# Side-chain swaps in a nanobody against a Clostridium transposase

The target is a transposase from Clostridium, possibly a single domain of it.

Target sequence: MYVDECFRLDVDDILSLNGNKFRFKSSVLKGSILAIKGNGICIDNTFIRIERYKNNFGEKHLFLCPYCLSPRKHIYLVKGNWKCRECGSLKYRTTNIYRRGIEYCDLKIDKILDKLKLEHDIKYYTGELPNIKTKGMRWATYNKLISSLIYWQNERENRWLKLVYKHINK

Starting nanobody, numbered sequentially rather than by an antibody scheme: QVQLVESGGGLVQAGGSLRLSCAASGSIFRRGFVGWYRQAPGKQRELVAAISPGSITVYADSVKGRFTLSRDNAKNTVYLQMNSLKPEDTAVYYCNVMSSTDYWGQGTQVTVSS

Structure prediction before any mutation:
Amino acid sequence: MYVDECFRLDVDDILSLNGNKFRFKSSVLKGSILAIKGNGICIDNTFIRIERYKNNFGEKHLFLCPYCLSPRKHIYLVKGNWKCRECGSLKYRTTNIYRRGIEYCDLKIDKILDKLKLEHDIKYYTGELPNIKTKGMRWATYNKLISSLIYWQNERENRWLKLVYKHINK
Amino acid sequence: QVQLVESGGGLVQAGGSLRLSCAASGSIFRRGFVGWYRQAPGKQRELVAAISPGSITVYADSVKGRFTLSRDNAKNTVYLQMNSLKPEDTAVYYCNVMSSTDYWGQGTQVTVSS
């Protein structure tokens, strides 16, 4: 079973909700109610805990998987049960061809920005380059990272344009 | 899905205008490529407009010059301004993050009367 075959909860999406009680519009959930309660959410009879963690960009929140209690950004509805990807034995649909998608370019840029000690600002995915060398980094290392960043920025746009022109005017 | 909410549809006379909104939450929306699609009765869903995170836009020939796509990344919202509407624009309109096309909302109905 693939991740894109299951309804997915994203913790950041839950945190951005305005209110305490929501009805799902997805046919998969058939009008199930999501309630915000204390340190988590309740969906029908299932409680999913949300924990706060500190990182370099402030605080982030993660679900605790109801099965393994591991911190996860995503929880999936797998055959009527809420599980993380690992507990649900879910695969990414595009394991090898994932390398040809736009999301793969984003993962590559994410890693380059981490090494450059930069925030994941949208401008660095759309073509902008840092204007100051990373403190304490050798120029040779910095220049290789910048060359890779440029490569993945261009590849990202090329893959998007191919996707758009494949589908538009059909 | 909880995140993708289309709005702004309605009934309008030919030549009129509507503004559709696609509101979502989550950091992936800010880095996502967003497409507006439409599906008329008995037809396949078609891509009519697409916008990059940097606001580069592409339009289907059938809507060029009439539709304008824009985004407000601070609000995680994409807007489709539809001008000079025609009866053939009648459809249910959907927005979606183009890297994940298996997640469709209920859409918003646009009906253009002559």

All structures and binding effects described here come from computer prediction, not from laboratory measurement.

## Trial 1

With Ser27Glu, Val58Phe and Met98Phe, the binder is predicted to bind less avidly than the starting design. Originally, Val58 in CDR2 rests against target Val164 and Tyr165, Met98 in CDR3 also meets Val164, and Ser27 in CDR1 has no stable partner. The variant cannot be placed reliably. The added rings might crowd the target's helix, but no single swap can be blamed.

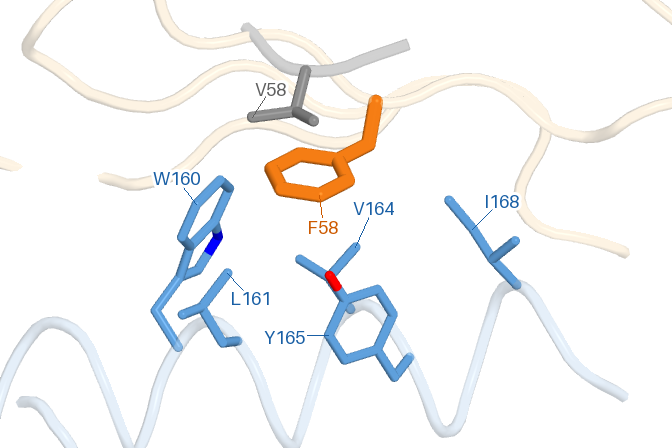
Val58Phe near target Trp160, Val164 and Tyr165, with the old side chain gray, the new one orange and target residues blue. Dashes in these pictures mark polar contacts in a single prediction; the description keeps to bonds found in a majority of the models.

## Trial 2

Introducing Gly54Arg, Met98Glu and Thr101Gly is predicted to favor binding. The pose shifts. Where Gly54 in CDR2 only grazed target Thr126, arginine hydrogen-bonds to that residue's backbone and to Asn154, and lies along Gln153 and Glu157. Glu98 leaves the target's hydrophobic Val164 to hydrogen-bond with Thr94, Thr95 and the backbone of Asn96 and Ile97, a loop well suited to a carboxylate. Binder Ser52 also gains a hydrogen bond to target Glu157.

Position 101 has no lasting contact either way, so the new polar bonds are the likely explanation, though no swap is isolated. All three are carried forward.

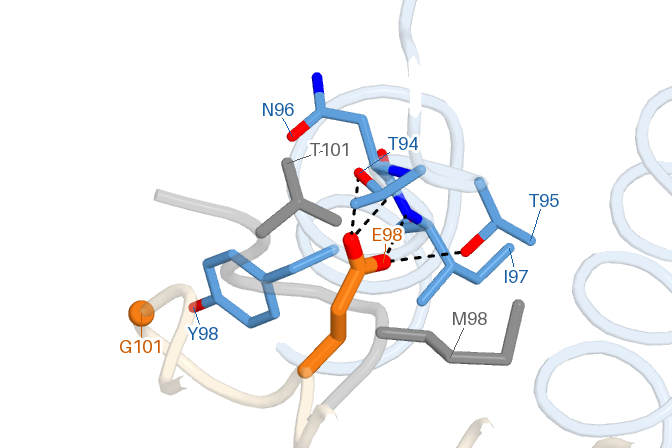
Met98Glu and Thr101Gly beside target Thr94 to Tyr98, with the old binder overlaid on the new pose.

## Trial 3

The Phe33Leu, Ser52Asn and Asn96Ile mutant is expected to bind less avidly than the best design so far. Phe33 in CDR1 spans target Ile97, Ile102, Arg156 and Trp160, while leucine reaches only Trp160. Asn52 keeps serine's contacts, and binder Ile96 in CDR3 settles against target Thr94. Losing the ring is a plausible cost, as is the lost bond from binder Arg54 to target Asn154.

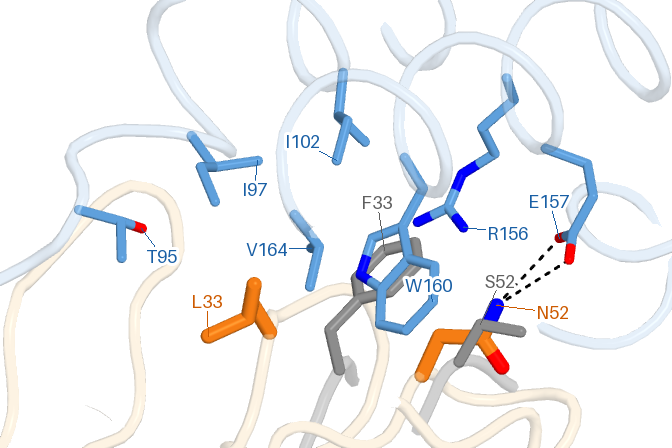
Phe33Leu and Ser52Asn near target Ile97, Ile102, Arg156, Glu157 and Trp160.

## Trial 4

With Pro53Gly, Arg54Gly and Glu98Phe, the modelled binder may well hold the target less tightly. Pro53 in CDR2 sat against target Thr126, which both glycines merely brush. Phe98 finds target Trp160 and Val164, but the hydrogen bonds of binder Arg54 and Glu98 are gone. The new hydrophobic contact apparently cannot make up for the combined losses.

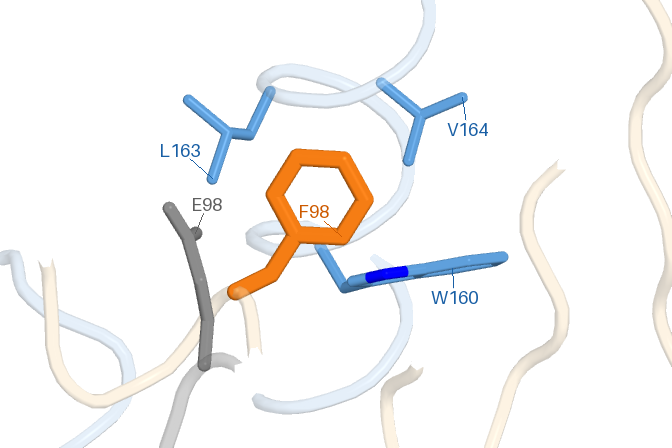
Glu98Phe near target Trp160, Leu163 and Val164.

## Trial 5

The combination of Arg30Lys, Arg54Pro and Ser99Glu is expected to disfavor binding. Lys30 in CDR1 gains contact with target Ile122, and position 99 in CDR3 still only skims target Tyr98. Proline lacks arginine's reach and hydrogen-bond donors, so the bonds to target Thr126 and Asn154 disappear, which is the likeliest cause.

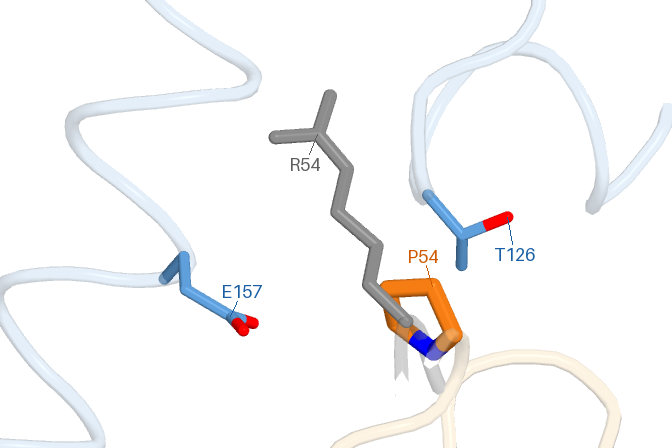
Arg54Pro near target Thr126 and Glu157.

## Trial 6

The Phe33Asn, Tyr59Asp and Asp102Asn mutant is predicted to bind far less avidly than the best design so far. Small, polar Asn33 retains only target Trp160 from the patch phenylalanine covered. Binder positions 59 and 102 remain at the fringe, by target Ile168 and Thr94 respectively, so suspicion falls mainly on position 33.

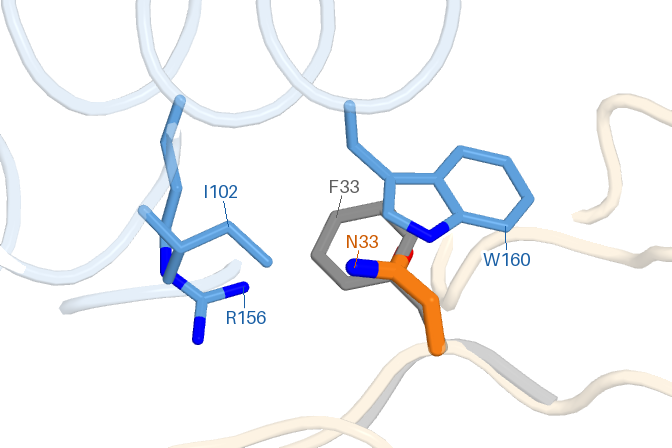
Phe33Asn near target Ile102, Arg156 and Trp160.

## Trial 7

With Ile56Thr, the binder is expected to bind much as before. Like isoleucine, threonine at this CDR2 position leans on target Trp160, and its hydroxyl adds a hydrogen bond to Glu157. That bond may simply offset the smaller hydrophobic surface. The swap is not kept.

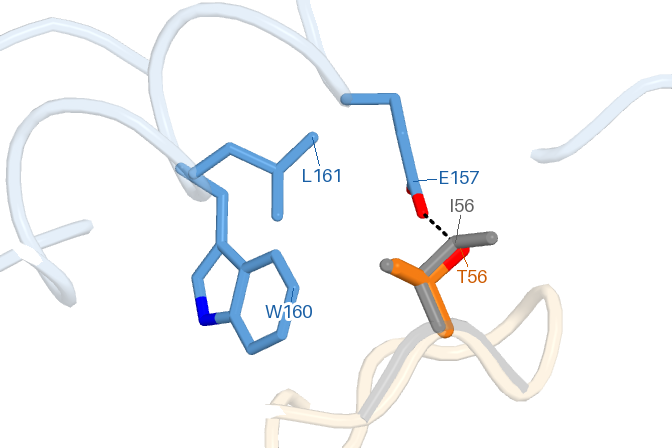
Ile56Thr beside target Glu157, Trp160 and Leu161.

## Trial 8

Val58Phe on its own is predicted to disfavor binding strongly. Valine nestles among target Trp160, Val164, Tyr165 and Ile168. Phenylalanine gains Leu161 but gives up Tyr165 and Ile168, and the pose moves, breaking the bond from binder Glu98 to target Thr94. The ring seems too bulky for this spot, which also fits trial 1.

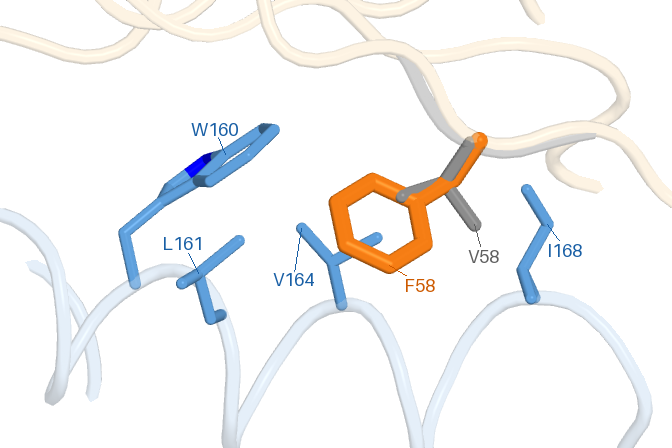
Val58Phe among target Trp160, Leu161, Val164 and Ile168.

## Trial 9

The Ile51Val mutant is computed to bind about as well as the best design so far. Either side chain at this CDR2 position has only glancing contact with target Trp160, so trimming a methyl group changes little. Ile51 stays.

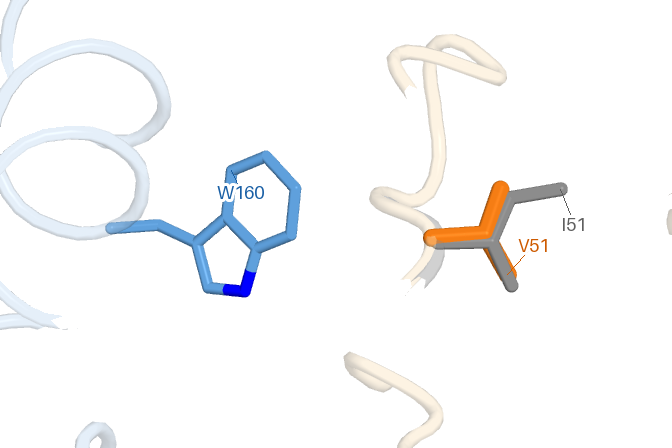
Ile51Val near target Trp160.

## Trial 10

With Arg30Phe, Ile56Val and Ser100Pro, the binder keeps roughly the same predicted affinity. Phe30 comes to rest on target Ile122, Val56 loosens its contact with Trp160, and Pro100 in CDR3 loses serine's contact with target Tyr98. The pose shifts, and binder Glu98 loses its bond to target Thr94. Gains and losses may cancel, and none of the swaps is kept.

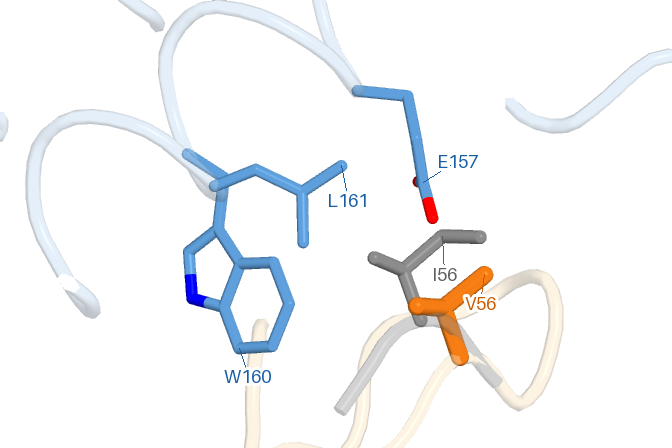
Ile56Val near target Glu157, Trp160 and Leu161.

## Trial 11

Phe33Trp in CDR1 is expected to disfavor binding. Tryptophan preserves the contacts with target Ile102, Arg156 and Trp160 but loses Ile97. Since this swap stands alone, it suggests that aromatic character is not enough, and that phenylalanine's size and shape suit the patch better.

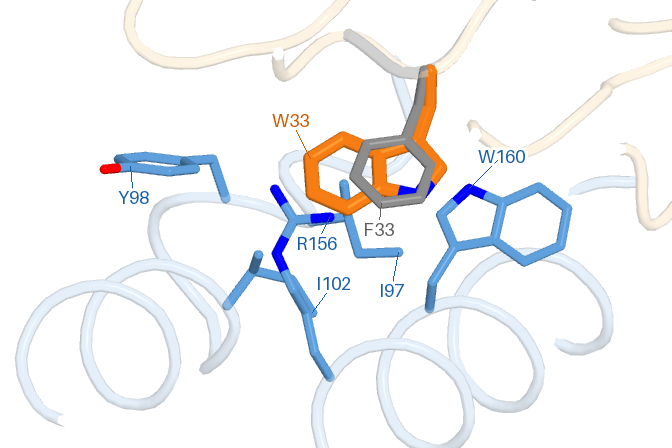
Phe33Trp among target Ile97, Tyr98, Ile102, Arg156 and Trp160.

## Trial 12

The Ser52Asn, Tyr59Val and Ser100Ile mutant is predicted to bind less avidly than the best design so far. Asn52 still meets target Glu157 and Trp160, position 59 stays peripheral, and Ile100 loses touch with target Tyr98. Binder Arg54 trades its bond to target Asn154 for a salt bridge with Glu157. That bond also vanished alongside Asn52 in trial 3, but the contacts identify no clear culprit.

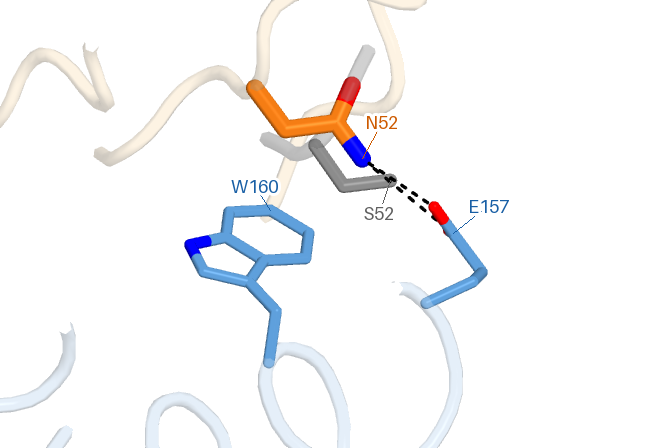
Ser52Asn beside target Glu157 and Trp160.

## Trial 13

With Ser52Phe, the modelled binder may well bind far less avidly. Serine tucks against target Trp160 while hydrogen-bonding to Glu157, whereas the variant yields no trustworthy pose. Phenylalanine cannot make that bond and probably has too little room against the helix.

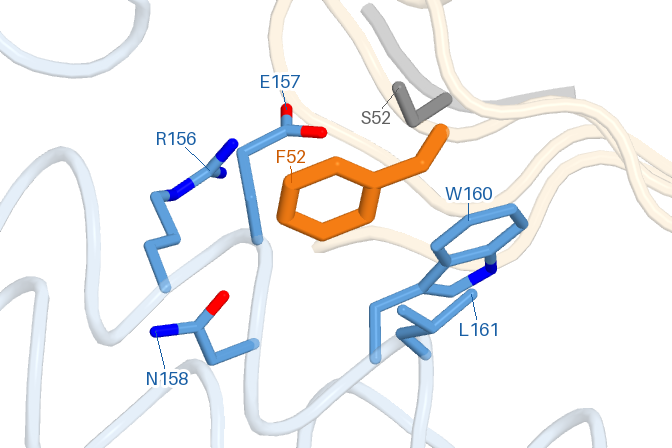
Ser52Phe overlaid on the earlier pose, near target Arg156, Glu157 and Trp160.

## Trial 14

Combining Phe33Met, Arg54Tyr and Tyr59Lys is predicted to disfavor binding strongly. No dependable pose emerges, so the new contacts are unknown. The variant gives up both Phe33's fit around target Trp160 and Arg54's reach to target Thr126 and Asn154, and either loss could contribute.

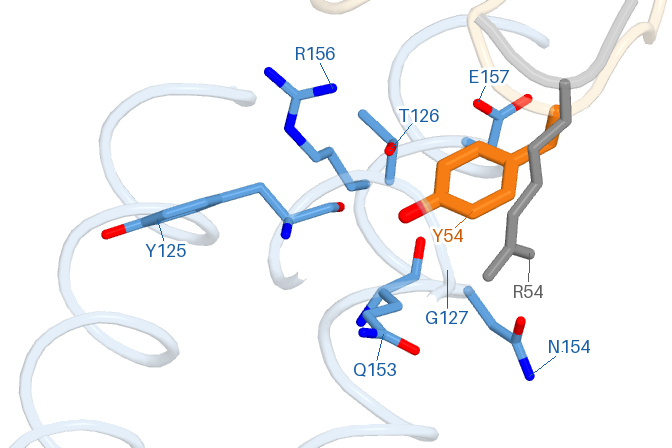
Arg54Tyr overlaid on the earlier pose, near target Thr126, Gln153, Asn154 and Glu157.

## Trial 15

The Ser27Trp mutant is expected to bind much as the best design so far does. Serine and tryptophan alike hardly reach target Ile122, so this edge of CDR1 seems to have room for bulk without profiting from it. Ser27 stays.

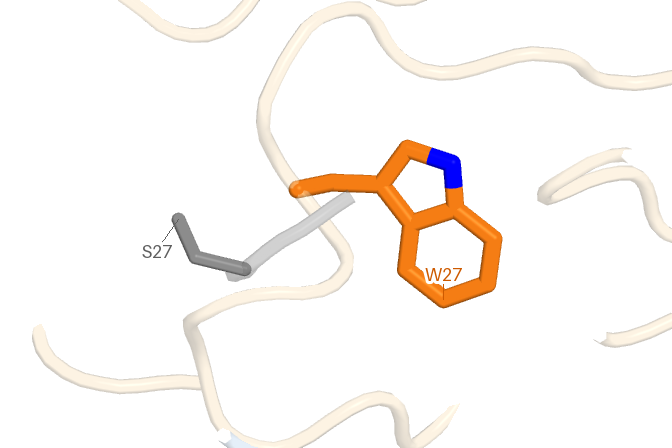
Ser27Trp, with no target residue close enough to be drawn.

## Trial 16

With Ser99Asp, the binder is predicted to bind more avidly. Serine only brushed target Tyr98, while aspartate lies near target Asp106, a like charge. Binder Arg45 also approaches target Arg93, another like-charge pair, and binder Glu98 lies less closely against target Asn96. These contacts do not explain the gain. The swap is carried forward.

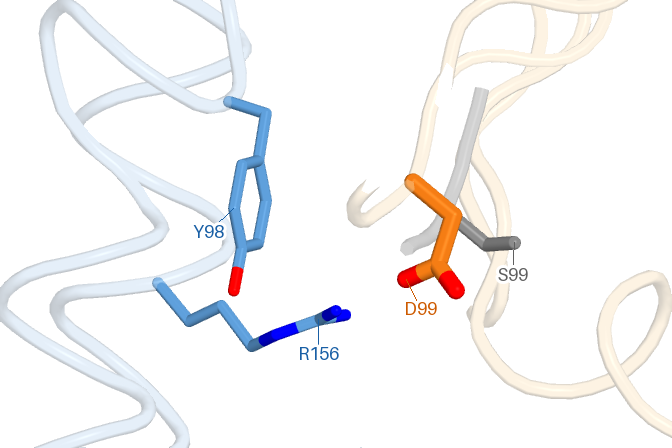
Ser99Asp near target Tyr98 and Arg156.

## Trial 17

Together, Arg30Asn, Glu98Arg and Asp102Glu are expected to disfavor binding strongly. Asn30 meets target Ile122, while Glu102 loses a faint contact with target Thr94. Arg98 finds no stable partner, forfeiting glutamate's bonds to the loop from target Thr94 to Ile97. Arginine cannot accept hydrogen bonds as a carboxylate does, which probably accounts for much of the drop.

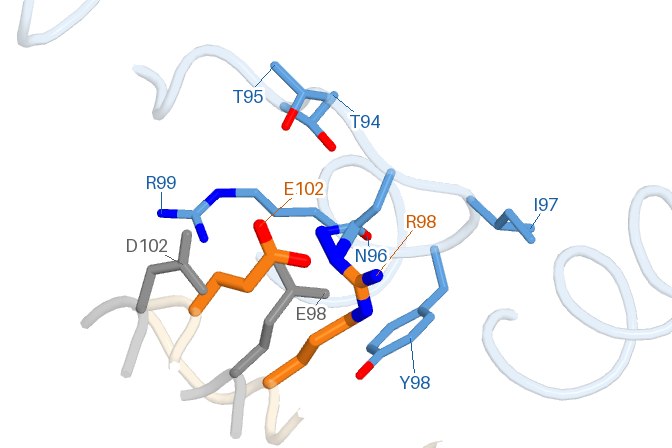
Glu98Arg and Asp102Glu beside target Thr94 to Arg99.

## What this target wants from a binder

The best design overall comes from trial 16 and carries Gly54Arg, Met98Glu, Ser99Asp and Thr101Gly. It is predicted to bind far better than the start, with moderate confidence in the modelled interface.

Final sequence: QVQLVESGGGLVQAGGSLRLSCAASGSIFRRGFVGWYRQAPGKQRELVAAISPRSITVYADSVKGRFTLSRDNAKNTVYLQMNSLKPEDTAVYYCNVEDSGDYWGQGTQVTVSS

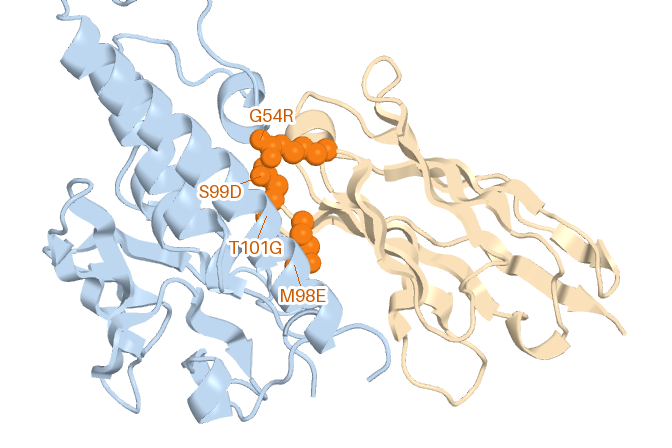
The final complex, with the target pale blue, the binder pale orange and side chains that differ from the start as orange spheres.

The predictions favor a close fit along the target helix bearing Trp160, Val164 and Ile168. On the binder, that means phenylalanine at 33, a small hydrogen-bonding serine at 52 and a compact hydrophobic valine at 58. Framework residues Leu47, Ala60 and Asp61 cover the target's end, from His167 to Asn169, though none was varied.

They also favor polar anchors on either side: a long donor, Arg54, reaching target Thr126 and Asn154, and an acceptor, Glu98, facing target Thr94 to Ile97. These arrived together, so their separate worth is uncertain, but every variant replacing either is predicted to fare worse. Asp99 is favored on its own, for reasons that remain unclear.

Binder positions 27, 51 and 56 tolerate the swaps tried without predicted gain. The predictions argue most clearly against larger rings at 33, 52 and 58 and, from combined swaps only, against shrinking Phe33 or giving up either polar anchor.